Engaging a charged and greasy site on homogentisate 1,2-dioxygenase with a nanobody

The most distinctive residue of this site is an arginine on a strand of the target, homogentisate 1,2-dioxygenase from Bradyrhizobium. Near it lie leucines, a valine and an aspartate, so a binder has to satisfy charge and cover grease at once. The binder was a nanobody, changed by one or two substitutions at a time, each candidate built on the best design so far. Structures and outcomes alike were computed; nothing was measured in the laboratory, and whether any of these designs really binds is unknown.

Target sequence: MKVEIDWTVWCSGQKADHKMDNQSRARIKSKGRLALASALAFCVCTGAARAEDGCGKFAWPVMQEREAMSAQGQPALASGASIEPGSGQAFKLLLRPSADAEFVMQPERKSRIENWRGGIVRLPAPPQAGVYQVTLSDEAWVDVVQNGGYARSIGSTGRSDCPGLRKSIRFDVASNPIVLQISGASVDVMSIVAGPAR
Starting nanobody: QVQLQESGGGLVQAGGSLRLSCAASGSIFSFLNNGWYRQAPGKQRELLASIDSDGDIDYADSVKDRFTISRDNAKNTVYLQINSLKPEDTAVYYCNSWLRLGAGTKEDYWGQGTQVTVSS

Here is the predicted structure of the unmutated complex.
């Protein structure tokens, strides 16, 4: 049974200090980690930033991707899975601890995050060489691997103020099978839309 | 899509031991973070122990010298060894698994619970 627990912090906000980017709502249930900090964050004061304001400010259109990433009912794929030709471009990917990620090539950028998660998914060859777009729900580093080498990243765009969609990257790819590598993530599950750019 | 089933509870005398098991269905066990909770009648549910997918373990202070959590990925099973049982350990024990999502949210899975009763 899936239990969805939504605690809206009394205001979303502050505390805990961090500061962080702790701005999110703590949404989640406490699993009874002992006493919750008594920090009654005065979240009301942070003013609900207009969380949707950033969704129109990406460098290229991503609203279809955001809608696809929010669709319900998609099973999460284990890292290492292959996606069949003709499947939809949106999926969830389960990520592993960094030591277990089984990358086919080392990520081009090393993460400074301790205990980061990563993983791979194998994608069918695009029908033609060209621009390939990878859009993510959360922050991570992305490599596109083809033919034993990295496809060139030709641009990226990211916002922290669009719920459900953190960044989109474009790559110059050949019409060969792709291994998509995700590294440096702080989540266990990531939503991804990957396919030829429109 | 994960279903969890606890077993191993029962009646035991004070000072005794039990080993609780939590079998997980599905192919994603190795990605899960796991925990054991209990709830005594009239009390709030409390976290006893957790083991994340890295193998990092945490215990509540009230049980850390008597309880041991472990995980066997080959059997898709999480265990809680509970030793030196006291009458106040009487409760329903629940297995929980979760995946962290962005924005501090989680996807949780819960078992139905197994009763542990400790007689004096």
């Amino acid at each position: 049974m899936k239990v969805e627990i939504d605690w809206t912090v009394w205001c979303s906000g502050q505390k805990a200090d961090h500061k962080m980017d702790n701005q999110s709502r703590a949404r989640i249930k406490s699993k009874g980690r002992l006493a919750l900090a008594s920090a009654l964050a005065f979240c009301v004061c942070t003013g609900a930033a207009r969380a949707e304001d950033g969704c129109g400010k990406f460098a290229w259109p991503v609203m279809q991707e955001r809608e696809a990433m929010s669709a319900q009912g998609q099973p999460a794929l284990a890292s290492g899975a292959s996606i069949e030709p003709g499947s939809g471009q949106a999926f969830k990917l389960l990520l592993r601890p960094s030591a277990d990620a089984e990358f086919v090539m080392q990520p081009e950028r090393k993460s400074r995050i301790e205990n980061w998660r990563g993983g791979i998914v194998r994608l069918p060859a695009p029908p033609q060489a060209g621009v390939y777009q990878v859009t993510l729900s959360d922050e991570a580093w992305v490599d596109v691997v083809q033919n034993g080498g990295y496809a060139r990243s030709i641009g990226s765009t990211g916002r922290s103020d669009c719920p459900g969609l953190r960044k989109s990257i474009r790559f110059d790819v050949a019409s060969n099978p792709i291994v998509l590598q995700i590294s440096g993530a702080s989540v266990d599950v990531m939503s991804i839309v990957a396919g030829p750019a429109r | 899509q994960v279903q969890l089933q606890e077993s191993g509870g029962g009646l035991v005398q004070a000072g005794g031991s039990l080993r609780l098991s939590c079998a997980a269905s599905g192919s994603i066990f190795s990605f899960l973070n796991n925990g054991w909770y209990r709830q005594a009648p009239g009390k709030q549910r409390e976290l006893l122990a957790s083991i994340d997918s890295d193998g990092d373990i945490d215990y509540a202070d009230s049980v850390k010298d008597r309880f041991t959590i472990s995980r066997d990925n080959a059997k898709n099973t999480v265990y809680l060894q509970i030793n030196s049982l006291k009458p106040e350990d009487t409760a329903v024990y629940y297995c929980n698994s979760w995946l962290r999502l962005g924005a501090g949210t989680k996807e949780d899975y819960w078992g139905q619970g197994t009763q542990v009763t400790v007689s004096s």

Numbering is sequential along each chain. The distinctive arginine is the target's Arg117. In the starting model, the binder's Asp54 (CDR2) formed a salt bridge with it and packed against the target's Pro97, while Ser53 hydrogen-bonded to it. In CDR1, the binder's Phe31 covered the target's Ala78, Leu94, Leu95 and Arg96, Ile28 also touched Leu94, and Asn33 hydrogen-bonded to Asp188. In CDR3, the binder's Leu99 lay against the target's Leu94, Asp188 and Val189, and Leu101 also met Val189. The binder's Arg100 paired with the target's Asp188 through both charge and backbone, although it sat close to the like-charged Arg117. At the edge, the binder's Asp58 formed a salt bridge with the target's Arg33.

The first candidate carried F31V in CDR1 and G102K in CDR3. When F31V and G102K were modeled, the complex with the target was predicted to be strongly destabilized, so the starting design was kept. Phe31 had covered the target's Ala78, Leu94, Leu95 and Arg96, whereas Gly102 had only grazed Asp138 and Val187. The model could not place the new side chains reliably. Valine is smaller and has no aromatic ring, which may have cost coverage, but the lysine came with it and the two effects cannot be separated.

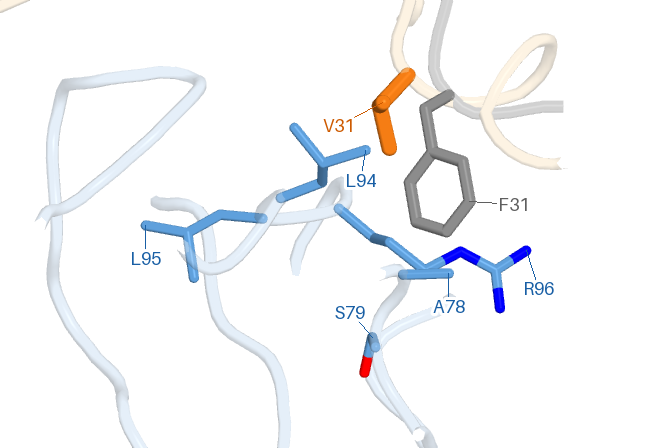
F31V in close-up, with the old side chain in gray, the new one in orange and the target's Ala78, Ser79, Leu94, Leu95 and Arg96 in blue. These views use one predicted model apiece and draw its polar contacts as dashes; the discussion ignores those that don't recur across predictions.

The next candidate combined N96H and G104S, both in CDR3. With N96H and G104S, the binder was predicted to hold the target less firmly, and the starting design stayed in place. Neither Asn96 nor Gly104 had held a steady contact with the target, and the variant gave no dependable placement. The contacts therefore do not explain the loss.

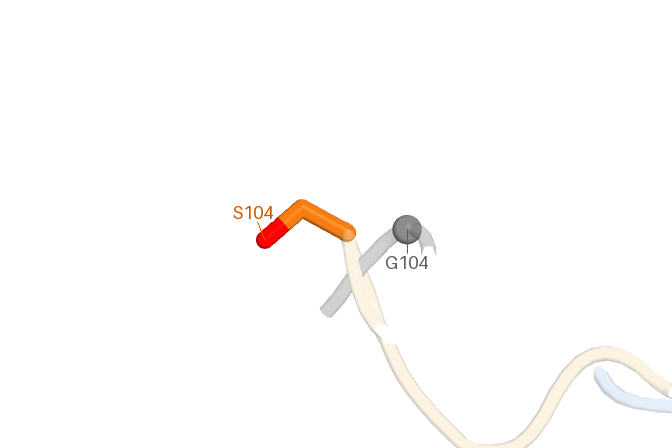
G104S in close-up, with no target residue close enough to be drawn.

L99A then tested a single CDR3 position. Swap in L99A and the binder ended up, by prediction, a much weaker binder; the starting design remained the best. Leu99 had rested on the target's Leu94, Asp188 and Val189, and no trustworthy arrangement replaced those contacts. Because this substitution stood alone, the loss belongs to it. The likely reason is size: alanine has too little side chain to cover the same greasy surface.

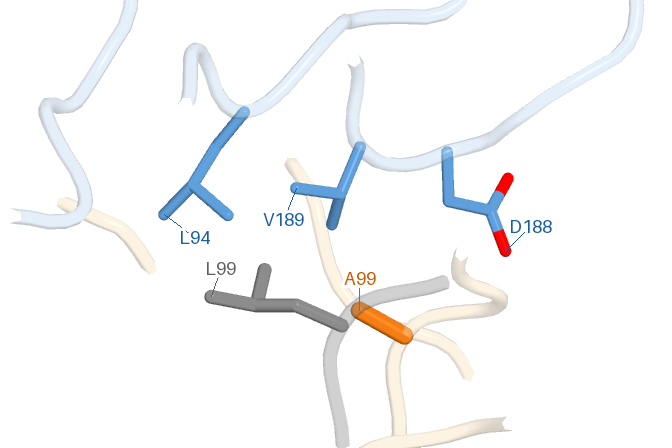
L99A in close-up, with the target's Leu94, Asp188 and Val189.

Another candidate paired F31G with L99R, changing CDR1 and CDR3 together. When F31G and L99R were modeled, the complex was predicted to be strongly destabilized, and neither substitution was kept. The binder's Phe31 and Leu99 had both touched the target's Leu94, each with further neighbors of its own. Glycine has no side chain to offer, and arginine brings charge to a largely greasy contact. Either could plausibly have hurt, but the pair does not show how much each contributed.

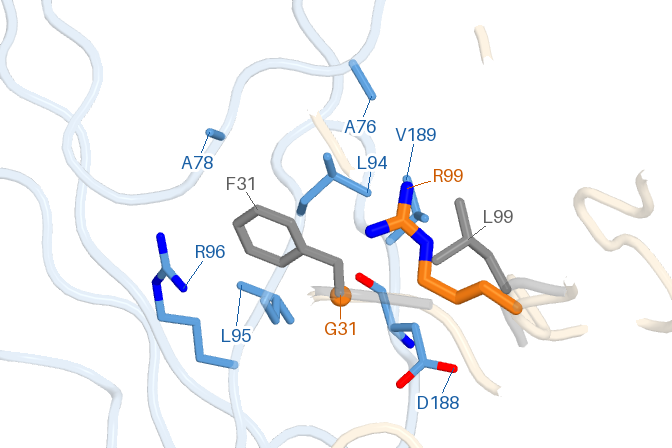
F31G and L99R, the variant laid onto the earlier design's pose, with the target's Ala76, Ala78, Leu94, Leu95, Arg96, Asp188 and Val189.

A103G and D108N came next, both in CDR3. With A103G and D108N, the binder was predicted to hold the target about as firmly as before, and the starting design was retained. Neither position had a steady contact before or after, although the modeled pose shifted. The absence of contacts fits the small effect, but it does not rule out two opposing effects that cancelled.

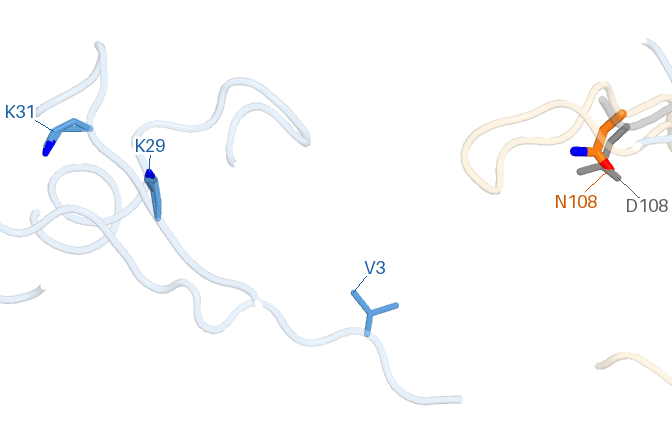
D108N in close-up, with the target's Val3, Lys29 and Lys31.

The following candidate joined F31Y to D108Y. Swap in F31Y and D108Y and the binder ended up a weaker binder in the model's estimate, so the starting design was kept. Phe31 had its broad contact with the target's Ala78, Leu94, Leu95 and Arg96; Asp108 had no steady one. Tyrosine keeps an aromatic ring at position 31, so loss of aromaticity there cannot be the reason. With no reliable pose, the cause stayed open between the two substitutions.

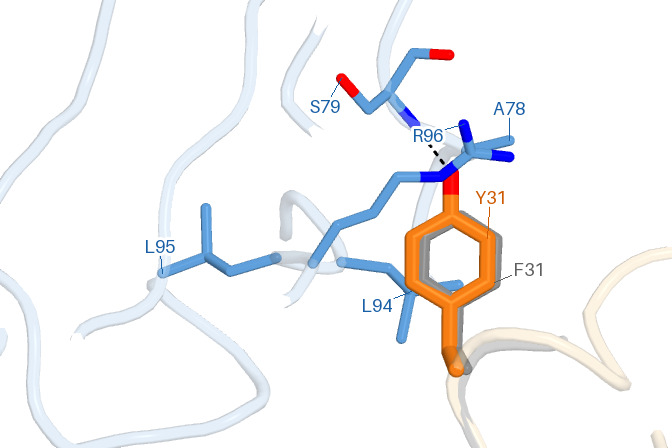
F31Y in close-up, with the target's Ala78, Ser79, Leu94, Leu95 and Arg96.

F31L was then tried with G104S. When F31L and G104S were modeled, the complex was predicted to be strongly destabilized, and the starting design stayed the best. Leucine is greasy like the phenylalanine it replaced but lacks the ring, which may matter over the target's leucines and Arg96. Gly104 had made no steady contact, yet serine there was part of the change, so position 31 cannot take all the blame.

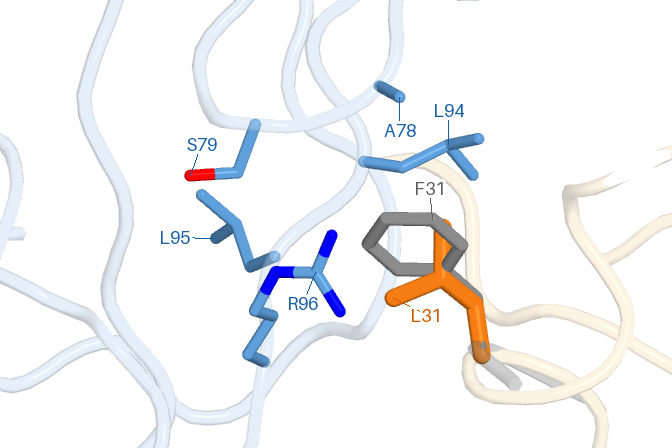
F31L, the variant laid onto the earlier design's pose, with the target's Ala78, Ser79, Leu94, Leu95 and Arg96.

N33L and L99F altered CDR1 and CDR3 in one candidate. With N33L and L99F, the binder was predicted to hold the target far less firmly, and both were dropped. Asn33 had hydrogen-bonded to the target's Asp188, and a leucine side chain cannot do so. Leu99 had covered Leu94, Asp188 and Val189; phenylalanine is still greasy but bulkier. The lost polar partner is a reasonable suspect, though the pairing leaves the matter unsettled.

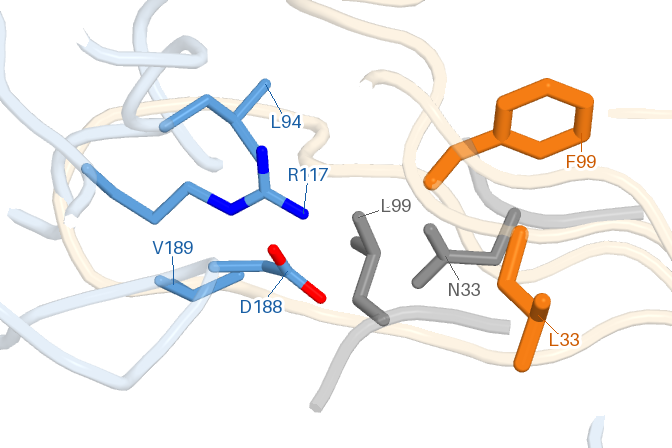
N33L and L99F, the variant laid onto the earlier design's pose, with the target's Leu94, Arg117, Asp188 and Val189.

F31S tested position 31 by itself. Swap in F31S and the binder ended up a much weaker binder, as predicted, so the starting design was kept. Here the large loss can be assigned to the one substitution. Serine is small and polar, and probably could not replace phenylalanine's cover over the target's Ala78, Leu94, Leu95 and Arg96. The model found no pose it could trust.

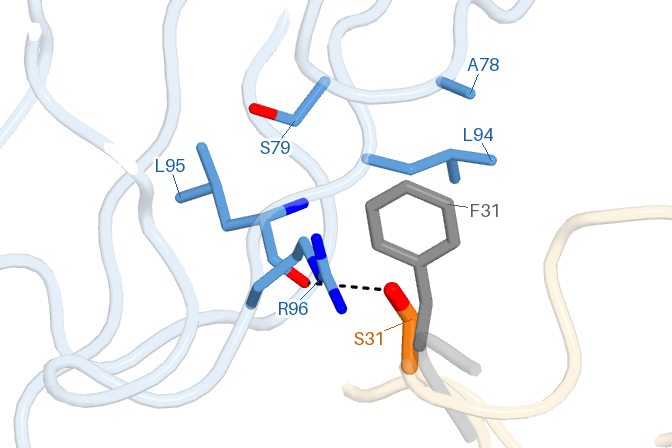
F31S in close-up, with the target's Ala78, Ser79, Leu94, Leu95 and Arg96.

T105M was another single substitution, in CDR3. When T105M was modeled, the complex was predicted to be essentially unaffected, and the starting design was retained. The pose shifted, but neither threonine nor methionine held a steady contact with the target. That is consistent with a position where this extra greasy bulk brought nothing useful.

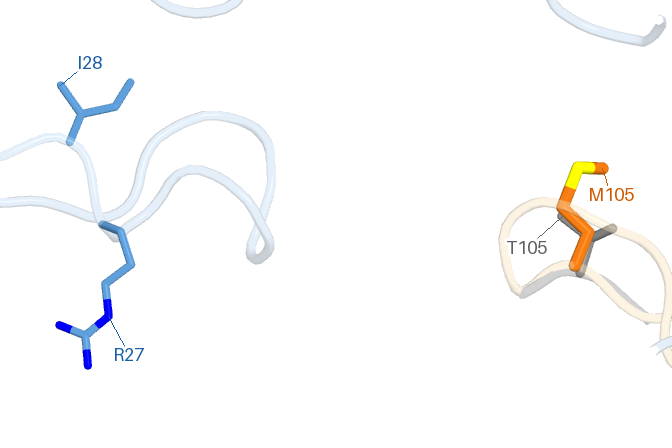
T105M in close-up, with the target's Arg27 and Ile28.

F31Y returned in a new pairing, with its CDR1 neighbor L32F. With F31Y and L32F, the binder was predicted to hold the target more firmly, and this candidate became the best design so far. Tyr31 kept the contacts with the target's Ala78, Leu94, Leu95 and Arg96, added Ser79, and its side chain hydrogen-bonded to the backbone of Ser79. Phe32, like Leu32, had no steady contact, and the pose shifted. The new hydrogen bond is a likely contributor, but a share for Phe32 cannot be excluded.

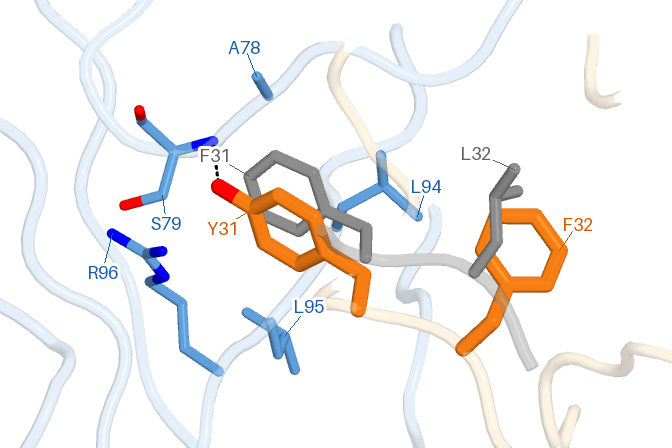
F31Y and L32F in close-up, with the target's Ala78, Ser79, Leu94, Leu95 and Arg96.

On that design, D52E was made in CDR2. Swap in D52E and the binder ended up a much stronger binder, by prediction, so Glu52 was carried forward with Tyr31 and Phe32. Asp52 had held no steady contact; Glu52 formed a salt bridge with the target's Arg117. The pose shifted, and the binder's Ser53 lost its hydrogen bond to that arginine. Glutamate carries the same charge as aspartate on a longer side chain, and the added reach probably made the salt bridge possible.

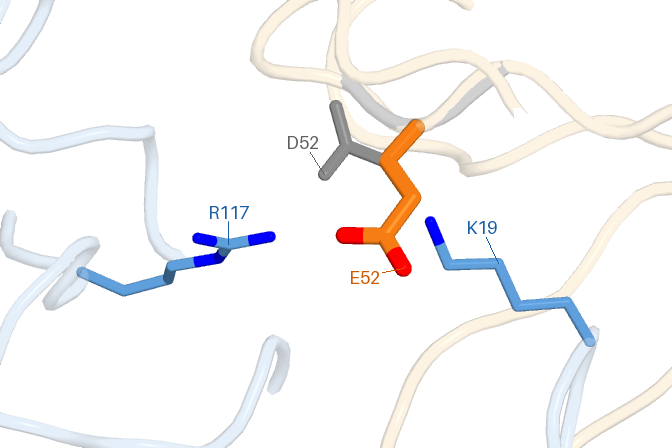
D52E in close-up, the old binder laid onto the new pose, with the target's Lys19 and Arg117.

T105R and D108N were next added together in CDR3. When T105R and D108N were modeled, the complex was predicted to be stabilized, and both joined the best design so far. Neither position had a steady contact before or after, though the pose shifted. The contacts do not explain the gain, nor do they show which substitution supplied it.

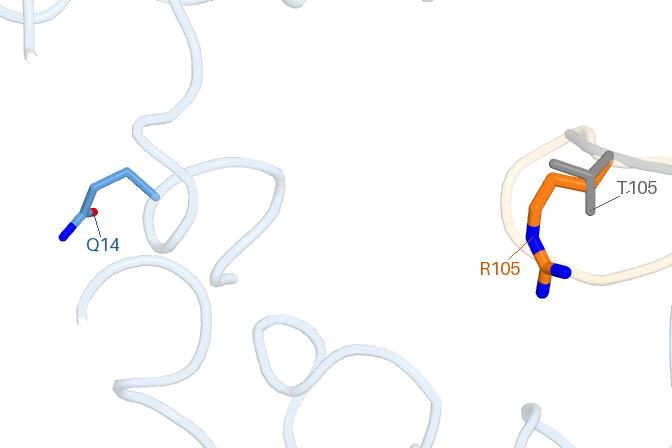
T105R in close-up, with the target's Gln14.

Y31R and D54E were then tried on the improved design. With Y31R and D54E, the binder was predicted to hold the target far less firmly, and neither was kept. By this stage the binder's Tyr31 also hydrogen-bonded to the target's Arg96, besides its earlier contacts. Arginine has no aromatic ring and would bring positive charge toward that arginine, a plausible source of trouble. Asp54 had been touching Pro97 and paired with Arg117; whether glutamate there did harm cannot be told from this pair.

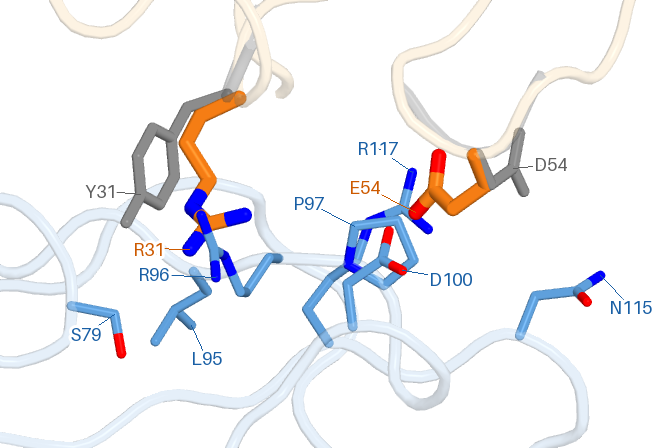
Y31R and D54E, the variant laid onto the earlier design's pose, with the target's Ser79, Leu95, Arg96, Pro97, Asp100, Asn115 and Arg117.

Y31R was also combined with L99I. Swap in Y31R and L99I and the binder ended up a much weaker binder, according to the model, leaving the best design so far unchanged. Tyr31 and Leu99 both had contacts to lose, and the new pose was not dependable. Repelling charge near the target's Arg96 is again a fair suspicion. Isoleucine is as greasy as leucine but differently branched, and its own effect was not isolated.

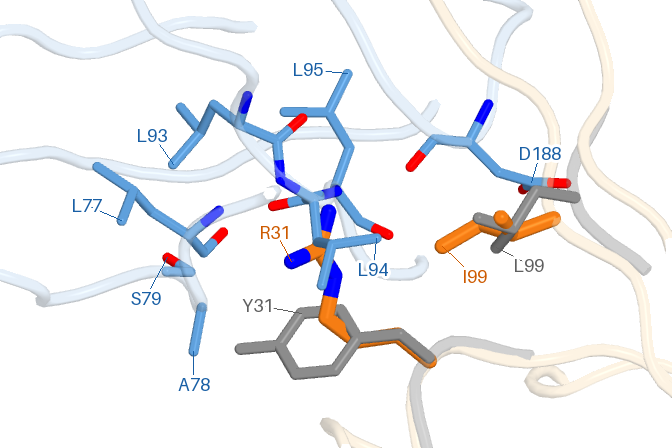
Y31R and L99I, the variant laid onto the earlier design's pose, with the target's Leu77, Ala78, Ser79, Leu93, Leu94, Leu95 and Asp188.

The best design overall was therefore the one carrying F31Y, L32F, D52E, T105R and D108N, predicted to be a far stronger binder than the starting nanobody.

Sequence of the best design: QVQLQESGGGLVQAGGSLRLSCAASGSIFSYFNNGWYRQAPGKQRELLASIESDGDIDYADSVKDRFTISRDNAKNTVYLQINSLKPEDTAVYYCNSWLRLGAGRKENYWGQGTQVTVSS

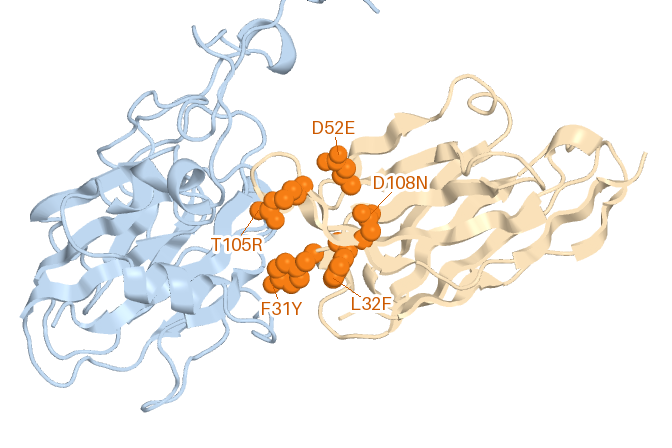
The whole complex, with the target in pale blue, the binder in pale orange and the side chains that differ from the start as orange spheres.

For this target, the predictions favored a binder that met Arg117 with negative charge and covered the neighboring grease. In CDR2, Glu52 gave the clearest gain, and in the best design both it and Asp54 paired with Arg117. Asp54 is best left alone, since its one replacement came with a large predicted loss, albeit alongside Y31R.

Position 31 called for a broad aromatic side chain over Ala78, Leu94, Leu95 and Arg96. Tyrosine could add hydrogen bonds to the backbone of Ser79 and to Arg96, but its result depended on its partner: worse with D108Y, better with L32F. Serine failed there alone in the model, and valine, glycine, leucine and arginine all appeared in candidates predicted to be far worse.

Position 99 favored leucine against Leu94, Asp188 and Val189. Alanine was clearly too little; arginine, phenylalanine and isoleucine also came with large losses, but always beside another substitution. Asn33 and Arg100 both engaged Asp188. Keeping a polar side chain at 33 is the cautious choice, while Arg100 was never varied, so its value is inferred from its contacts alone.

The outer part of CDR3 is harder to read. T105M and the pair A103G and D108N changed little, T105R with D108N helped, and candidates with G104S fared worse, always in company. Substitutions there deserve testing one at a time, because contacts alone did not foretell their predicted effects.